# Editing a minibinder against ribosome hibernation promoting factor

The target is ribosome hibernation promoting factor from Betaproteobacteria.

Target sequence: MKIIIHGHHLEVTAAIKAHLNDKLELIKKHFHEIIQINVSLLVDKTQEKEHRQTAELSIHILGKDLFSQAHHQDLYLAIDAAVQKLDKQILKLKERTKNHHLPLHPKHKLDNFAGLNL

Starting binder sequence: SLSRRTRRFLRRLRRRLRRLLRLARRVGDPRIARLLQAFGEAVGRRFPGLRVEIDPDADTFVIEPTADIDDIPRLTRLLRRVERQVRRVAAAN

This is the structural model for those sequences.
């Protein structure tokens, strides 16, 4: 499995890479189908200081593109949270497959999306 | 397999959904979450070869293409409409 890491206006140190590899190994153990994980690490200056460190994860699995993000004051904690969200999303997709044909929506709600009336 | 035009659009869609999801988290207004979910539902109804599921509360989304997108300009206009409405709600906060 290949892990691609991009830092946007922040240095991706060896310590950050080691942390990402450790956390993403758990996902690799559960989901052998994963070929590549894209990681984006950035500081979002439009956020409060407590939520500026941002980790975003993208994978392609089971014919689907999955995305998760997390924000924290500590980049390592943002990484941990984003990985946890991704793991939960993959598990949810596998449970959907195991449960076969569960109704996604019992009834479609008619929305005037073109007008965007809330 | 998907056409190059469809794959290019899907990369663009991922980028825009990332930005919208960040904005939804930053603003915290439940109307933004509703707009994003309505976009996913509208895509599923109007474009049979594409499902989009956006969960702003979980900070995740899923894009599931099963066929080429027949009318990329129409889907692009739909995406632009939801972006404008989300930004309008954000500006009101």
């Amino acid at each position: 499995m290949k892990i691609i890491i991009h830092g946007h206006h922040l240095e991706v140190t060896a310590a950050i890479k080691a942390h990402l590899n450790d956390k993403l190994e758990l996902i690799k153990k559960h989901f052998h189908e994963i070929i590549q994980i894209n990681v984006s690490l950035l500081v979002d200056k439009t956020q409060e200081k407590e939520h500026r460190q941002t980790a975003e994860l993208s994978i392609h699995i089971l014919g689907k593109d999955l995305f998760s993000q997390a924000h924290h004051q500590d980049l390592y904690l943002a990484i941990d949270a984003a990985v946890q969200k991704l793991d939960k999303q993959i598990l949810k997709l596998k449970e959907r497959t195991k449960n076969h044909h569960l109704p996604l929506h019992p009834k479609h709600k008619l929305d005037n999306f073109a007008g965007l009336n809330l | 397999s998907l056409s190059r035009r469809t794959r290019r659009f899907l990369r663009r869609l991922r980028r825009r959904l990332r930005r919208l999801l960040r904005l939804a988290r930053r603003v915290g207004d439940p109307r933004i979450a509703r707009l994003l979910q309505a976009f996913g539902e509208a895509v599923g109804r109007r474009f049979p070869g594409l499902r989009v599921e956006i969960d702003p509360d979980a900070d995740t989304f899923v894009i599931e293409p099963t066929a080429d997108i027949d009318d990329i300009p129409r889907l692009t206009r739909l995406l632009r409409r939801v972006e404008r409405q989300v930004r309008r709600v954000a500006a009101a906060n």

All structures and binding outcomes here come from computation, not from experiment.

## The helices and the strand pairing

Problem: In helix 1, binder Arg14 forms a salt bridge with target Asp65, while Glu41 in helix 2 grazes target His105. What do p.Arg14Leu and p.Glu41Arg do together?

Solution: Predicted binding is improved, and this becomes the parent sequence, the basis for further edits. Leu14 has no lasting contact, but Arg41 pairs with target Asp111. The new salt bridge may offset the lost one, though this trial cannot separate the edits.

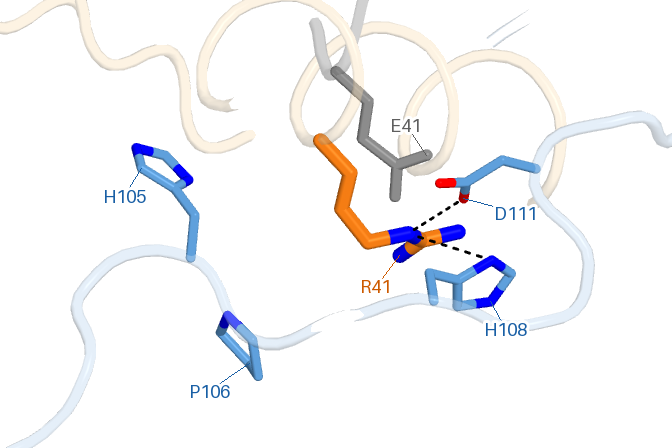
The p.Glu41Arg edit, old side chain gray and new orange, with target His105, Pro106, His108 and Asp111 in blue. These views use one predicted model apiece and draw its polar contacts as dashes; the text follows the consensus of the predictions, so the two can differ.

Problem: Binder Arg22 in helix 1 pairs with target Glu56. Phe61 in strand 2 lies against target Phe67, their backbones hydrogen-bonded. How do p.Arg22Pro and p.Phe61Ile fare?

Solution: Computed binding goes down. Ile61 keeps both kinds of contact, but the salt bridge disappears and Pro22 only brushes target Gln69. Proline may also strain the helix, although either edit could be responsible.

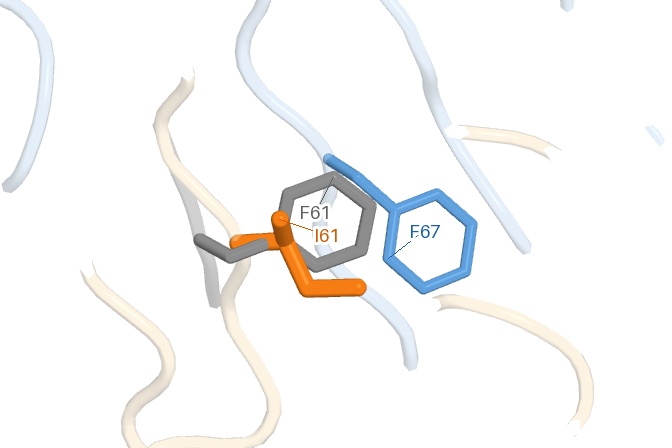
The p.Phe61Ile edit beside target Phe67.

Problem: What if p.Phe61Leu alone replaces the binder ring that meets target Phe67?

Solution: Predicted binding is much weaker. Leu61 still touches Phe67 and bonds to its backbone, but binder Leu21 and Asp59 lose hydrogen bonds to target Gln69. The broad aromatic ring may help seat neighboring contacts.

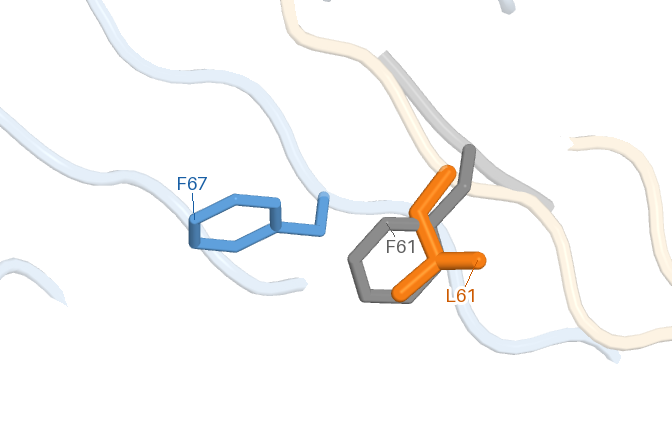
The p.Phe61Leu edit facing target Phe67.

Problem: The edit p.Arg22Lys keeps the binder's positive charge opposite target Glu56. Does the type of side chain matter?

Solution: This variant underperforms badly in silico. The salt bridge survives, yet binder Leu21, Arg26 and Asp59 lose contacts with target Gln69, Gln47 and Lys85, respectively. Arginine's reach may help position the helix, though that leaves unexplained why the proline variant suffers less.

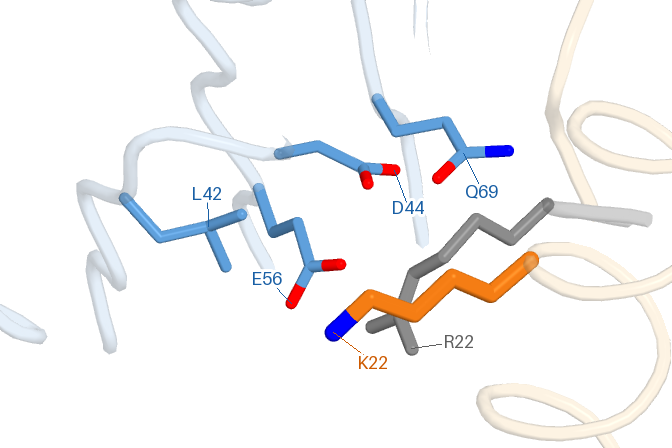
The p.Arg22Lys edit among target Leu42, Asp44, Glu56 and Gln69.

Problem: Binder Ile63 in strand 2 shares a backbone hydrogen bond with target Asp65. What follows from p.Ile63His?

Solution: Computed binding falls sharply, and the binder cannot be placed reliably. Isoleucine is hydrophobic and favors strands, so it may support the pairing in a way that polar histidine cannot.

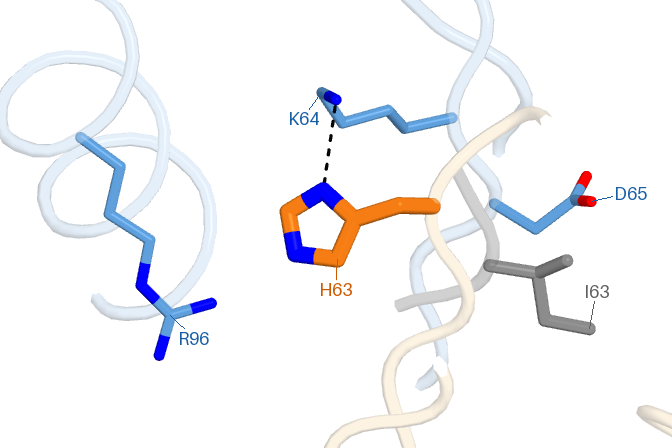
The p.Ile63His edit near target Lys64, Asp65 and Arg96.

## Beside the target's helix and tail

Problem: Binder Val62 in strand 2 rests against target Leu66 and Gln89. How does the longer, polar side chain of p.Val62Gln compare?

Solution: Predicted binding is essentially unchanged, so the parent sequence stays. Gln62 still meets Leu66. The binder gains backbone hydrogen bonds to target Lys85 and Gln89 while losing contacts with target Gln69 and Gln47, perhaps an even trade.

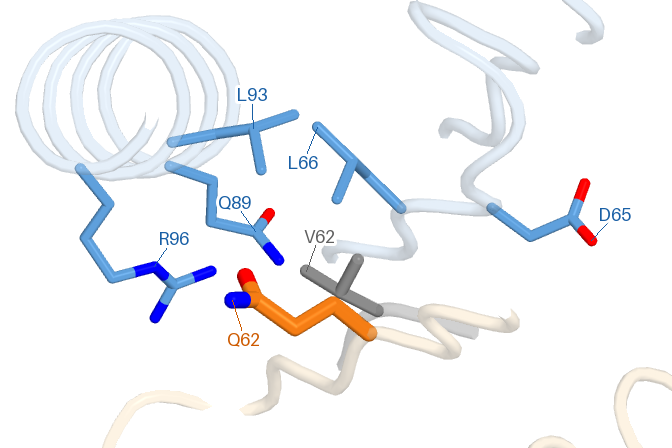
The p.Val62Gln edit with target Leu66, Gln89 and Leu93.

Problem: Binder Arg46 in helix 2 touches target Leu118. Arg51 in strand 1 touches target Leu104 and sits near the like-charged target Arg96. What comes of p.Arg46Gln with p.Arg51Asn?

Solution: The pair is predicted to be roughly neutral and is not kept. Gln46 and Asn51 only skim Leu118 and Arg96, respectively. Relief from repulsion may balance the lost packing.

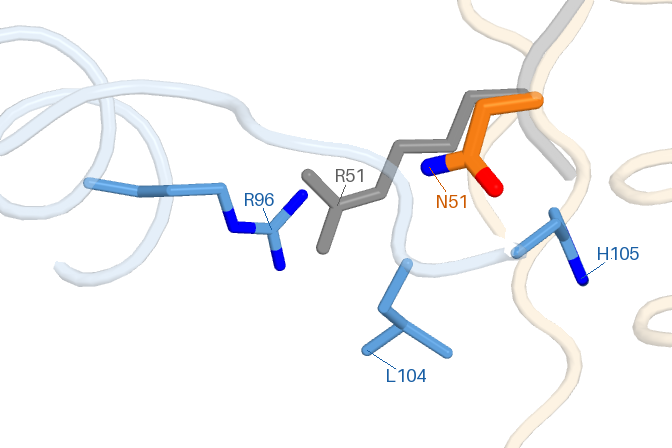
The p.Arg51Asn edit near target Arg96, Leu104 and His105.

Problem: What happens when p.Val62Ala shrinks the binder side chain lying against target Leu66 and Gln89?

Solution: Predicted binding is stronger, giving a new parent sequence. Ala62 makes only faint contact, but the binder repositions, and its Arg25 reaches target Asp44 and Gln47. A small side chain may give the strand room to settle.

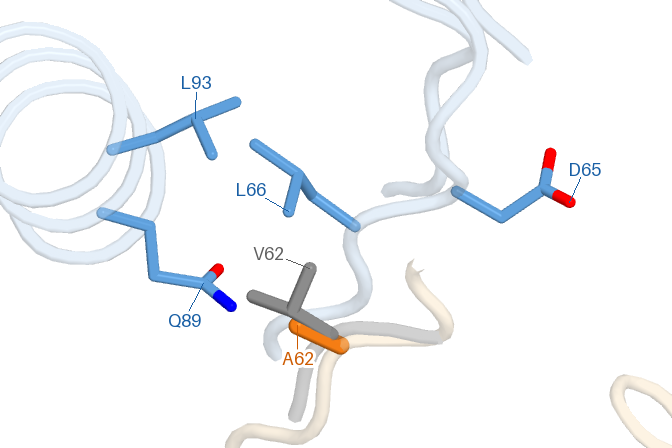
The p.Val62Ala edit with target Asp65, Leu66, Gln89 and Leu93.

Problem: In strand 2, binder Asp59 pairs its backbone with target Gln69 and its charge with target Lys85. Binder Ala62 lightly meets target Asp65, Leu66 and Gln89. What do p.Asp59Leu and p.Ala62Trp do?

Solution: Predicted binding is greatly reduced, with no dependable arrangement of the complex. Leucine cannot form the salt bridge, and tryptophan may crowd the strand, but their effects are entangled.

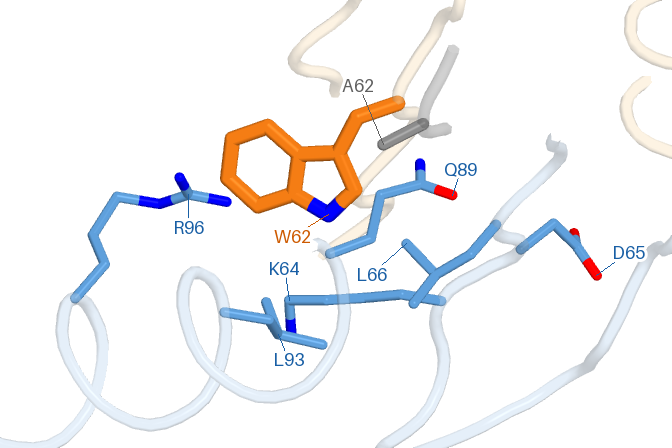
The p.Ala62Trp edit overlaid on the earlier pose, near target Leu66, Gln89, Leu93 and Arg96.

Problem: Binder Pro65 in strand 2 grazes target Gly63 and Lys64. How does p.Pro65Leu fare alongside p.Asp59His, which replaces the partner of target Gln69 and Lys85?

Solution: The combination is predicted to be strongly deleterious. The backbones of His59 and Leu65 now bond to target His71 and Asp65, suggesting that the strand slips out of register. Binder Arg18 and Leu21 leave target Phe67, and binder Arg22 loses target Glu56.

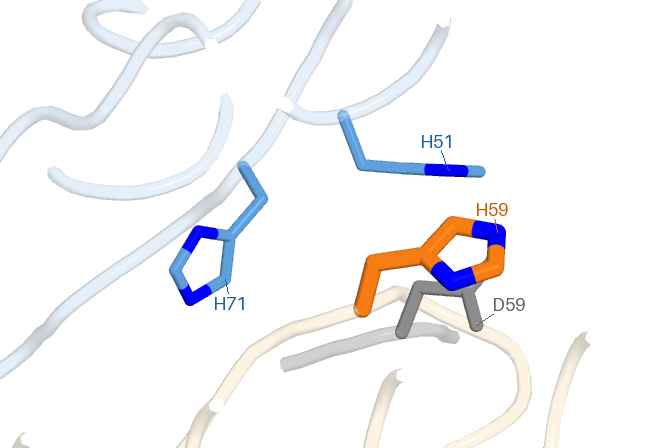
The p.Asp59His edit near target His51 and His71, with the old binder overlaid on the new pose.

## Across the face of the target's sheet

Problem: Binder Leu14 in helix 1 now just reaches target Phe67. What does restoring the starting residue with p.Leu14Arg do?

Solution: It underperforms the parent sequence in silico. Arg14 regains its salt bridge with target Asp65, while binder Arg25 loses its own with target Asp44. The restored bridge may draw the helix into a less favorable position.

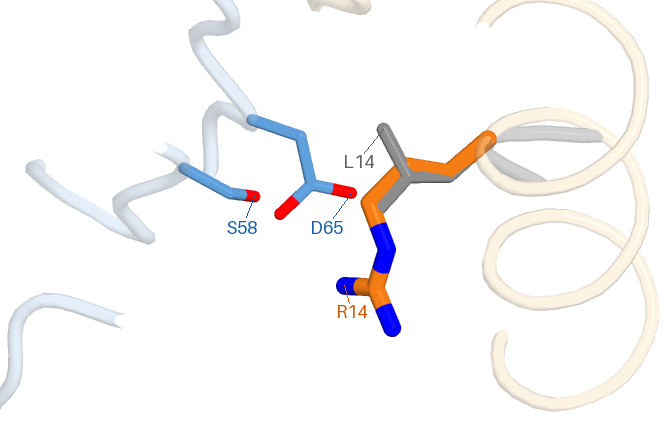
The p.Leu14Arg edit near target Ser58 and Asp65, with the old binder overlaid on the new pose.

Problem: Binder Phe61 now has a backbone hydrogen bond to target Gln89 as well as its contacts with target Phe67. How does p.Phe61Leu behave in this setting?

Solution: Computed binding goes down, though less steeply than before. Leu61 preserves those contacts, but binder Arg25 parts from target Asp44 and Gln47. Again the ring seems to influence how helix 1 sits.

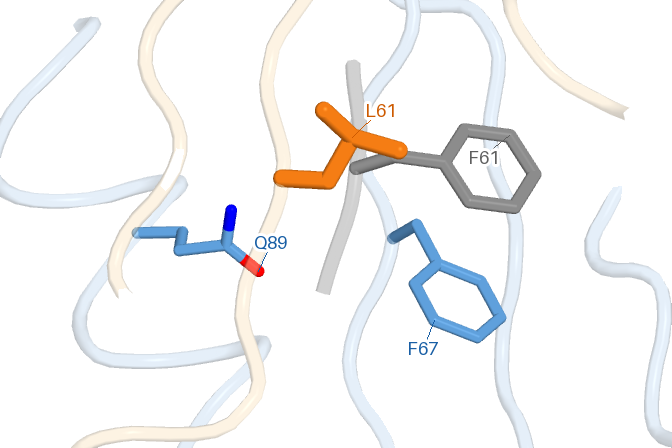
The p.Phe61Leu edit with target Phe67 and Gln89.

Problem: Binder Phe61 lies on target Phe67, and Ala62 skims target Asp65, Leu66 and Gln89. What if p.Phe61Trp and p.Ala62Lys enlarge both?

Solution: Predicted binding is far weaker, and the binder's placement becomes uncertain. Added bulk may disrupt the pairing, or lysine may be repelled by target Lys92 and Arg96. Neither edit is tested alone.

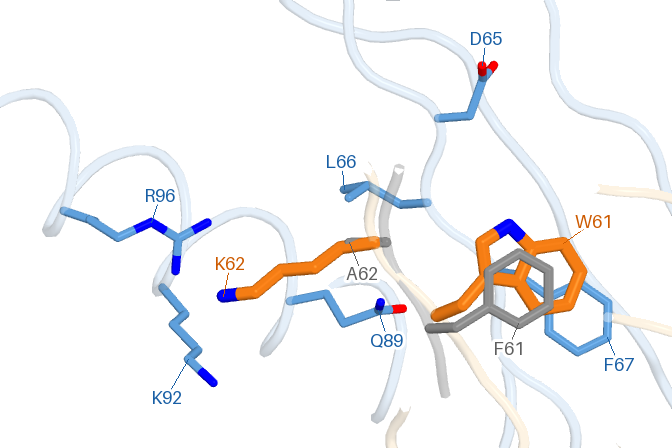
The p.Phe61Trp and p.Ala62Lys edits overlaid on the earlier pose, near target Leu66, Phe67, Gln89, Lys92 and Arg96.

Problem: Binder Arg25 in helix 1 pairs with target Asp44, touches target Gln47 and hydrogen-bonds to target His71. Binder Gln37 in helix 2 has no regular partner. What follows from p.Arg25Ala and p.Gln37Arg?

Solution: Computed binding goes up, and both edits enter the parent sequence. Ala25 still touches His71, while Arg37 finds no consistent contact. The binder moves, and its Leu21 and Asp59 regain hydrogen bonds to target Gln69. Less bulk at position 25 may allow this, but the credit cannot be divided.

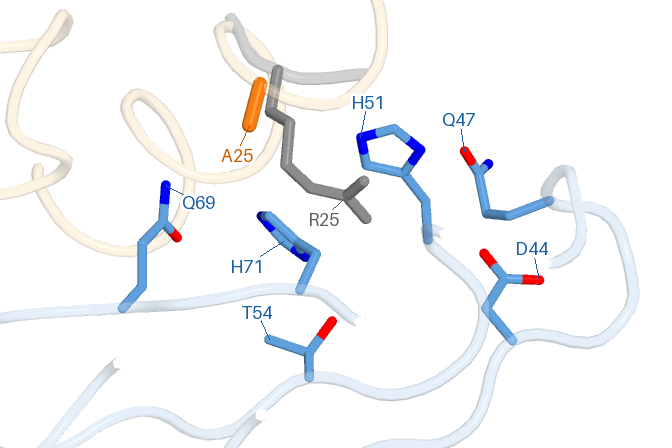
The p.Arg25Ala edit among target Asp44, Gln47, Gln69 and His71.

Problem: Binder Arg18 in helix 1 hydrogen-bonds to target Ser40, pairs with target Glu56 and leans on target Phe67. Binder Ala62 still skims target Leu66 and its surroundings. How do p.Arg18Trp and p.Ala62Asn fare?

Solution: Predicted binding is severely reduced, leaving no trustworthy model of the complex. Tryptophan cannot replace arginine's charge, which is a plausible cause, though asparagine may also unsettle the strand.

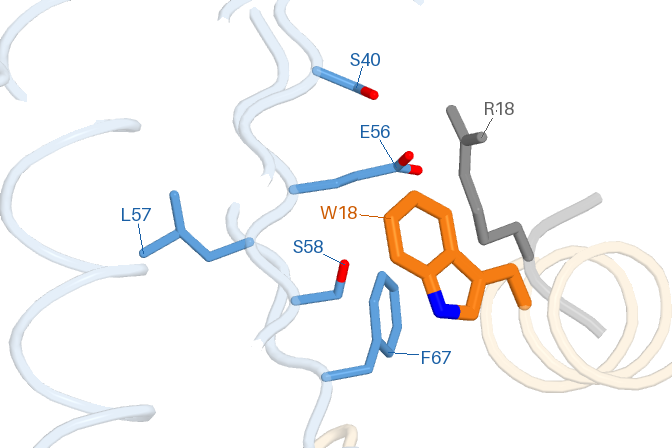
The p.Arg18Trp edit near target Ser40, Glu56 and Phe67.

Problem: Binder Leu21 in helix 1 rests against target Phe67 and Gln69, while Pro65 brushes target Gly63. What do p.Leu21Met and p.Pro65Val change?

Solution: The pair is predicted to be deleterious. In a shifted complex, Val65 supplies a backbone hydrogen bond to Gly63. Met21 keeps its contact with Phe67 and its hydrogen bond to Gln69, but no longer packs against the latter. That loss may outweigh the added bond.

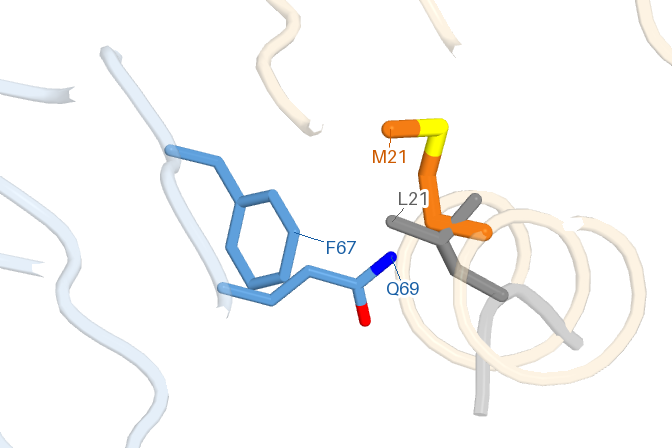
The p.Leu21Met edit beside target Phe67 and Gln69.

Problem: Valine is a common strand residue. How does p.Phe61Val do where the binder meets target Phe67 and Gln89?

Solution: Predicted binding is weaker. Val61 retains the local contacts, but the binder moves and its Arg51 stops packing against target Arg96. As with leucine, a smaller side chain probably fills this site less well.

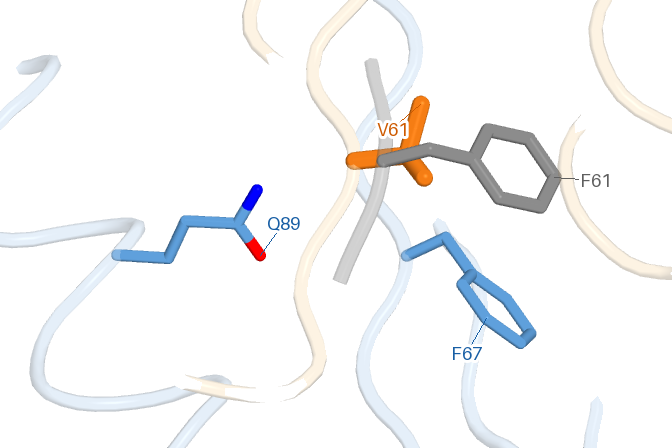
The p.Phe61Val edit with target Phe67 and Gln89.

## The whole interface

The best design comes from trial 14 and far outperforms the start in silico, with a confidently predicted interface. It carries p.Arg14Leu, p.Arg25Ala, p.Gln37Arg, p.Glu41Arg and p.Val62Ala.

Final binder sequence: SLSRRTRRFLRRLLRRLRRLLRLAARVGDPRIARLLRAFGRAVGRRFPGLRVEIDPDADTFAIEPTADIDDIPRLTRLLRRVERQVRRVAAAN

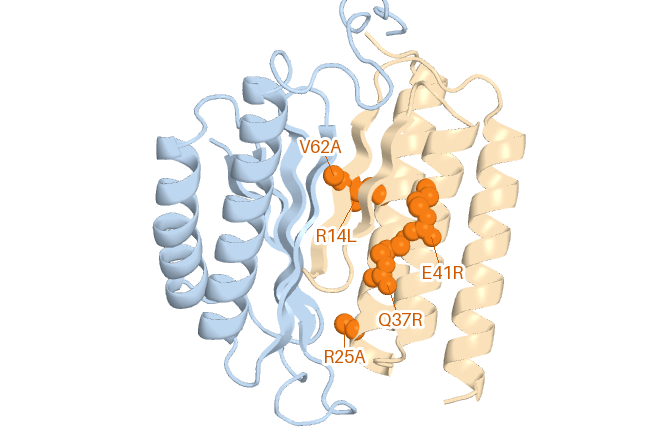
The final complex, target pale blue and binder pale orange, with side chains that differ from the start as orange spheres.

The predictions favor a binder strand whose Asp59, Phe61 and Ile63 pair with the backbone of target Gln69, Phe67 and Asp65. Around target Phe67, they favor binder Phe61 supported by Leu21 and Arg18. Complementary charges flank this core: binder Arg18 and Arg22 meet target Glu56, while binder Asp59, Glu53 and Glu64 meet the target's basic helix at Lys85, Lys92 and Arg96.

On the binder, the predictions also prefer leucine to arginine at 14, alanine at 62 and, less certainly, alanine at 25. They argue against smaller side chains at 61, lysine at 22 and histidine at 63. Paired edits also suggest caution about replacing Arg18 or Asp59, or putting tryptophan or lysine at 62.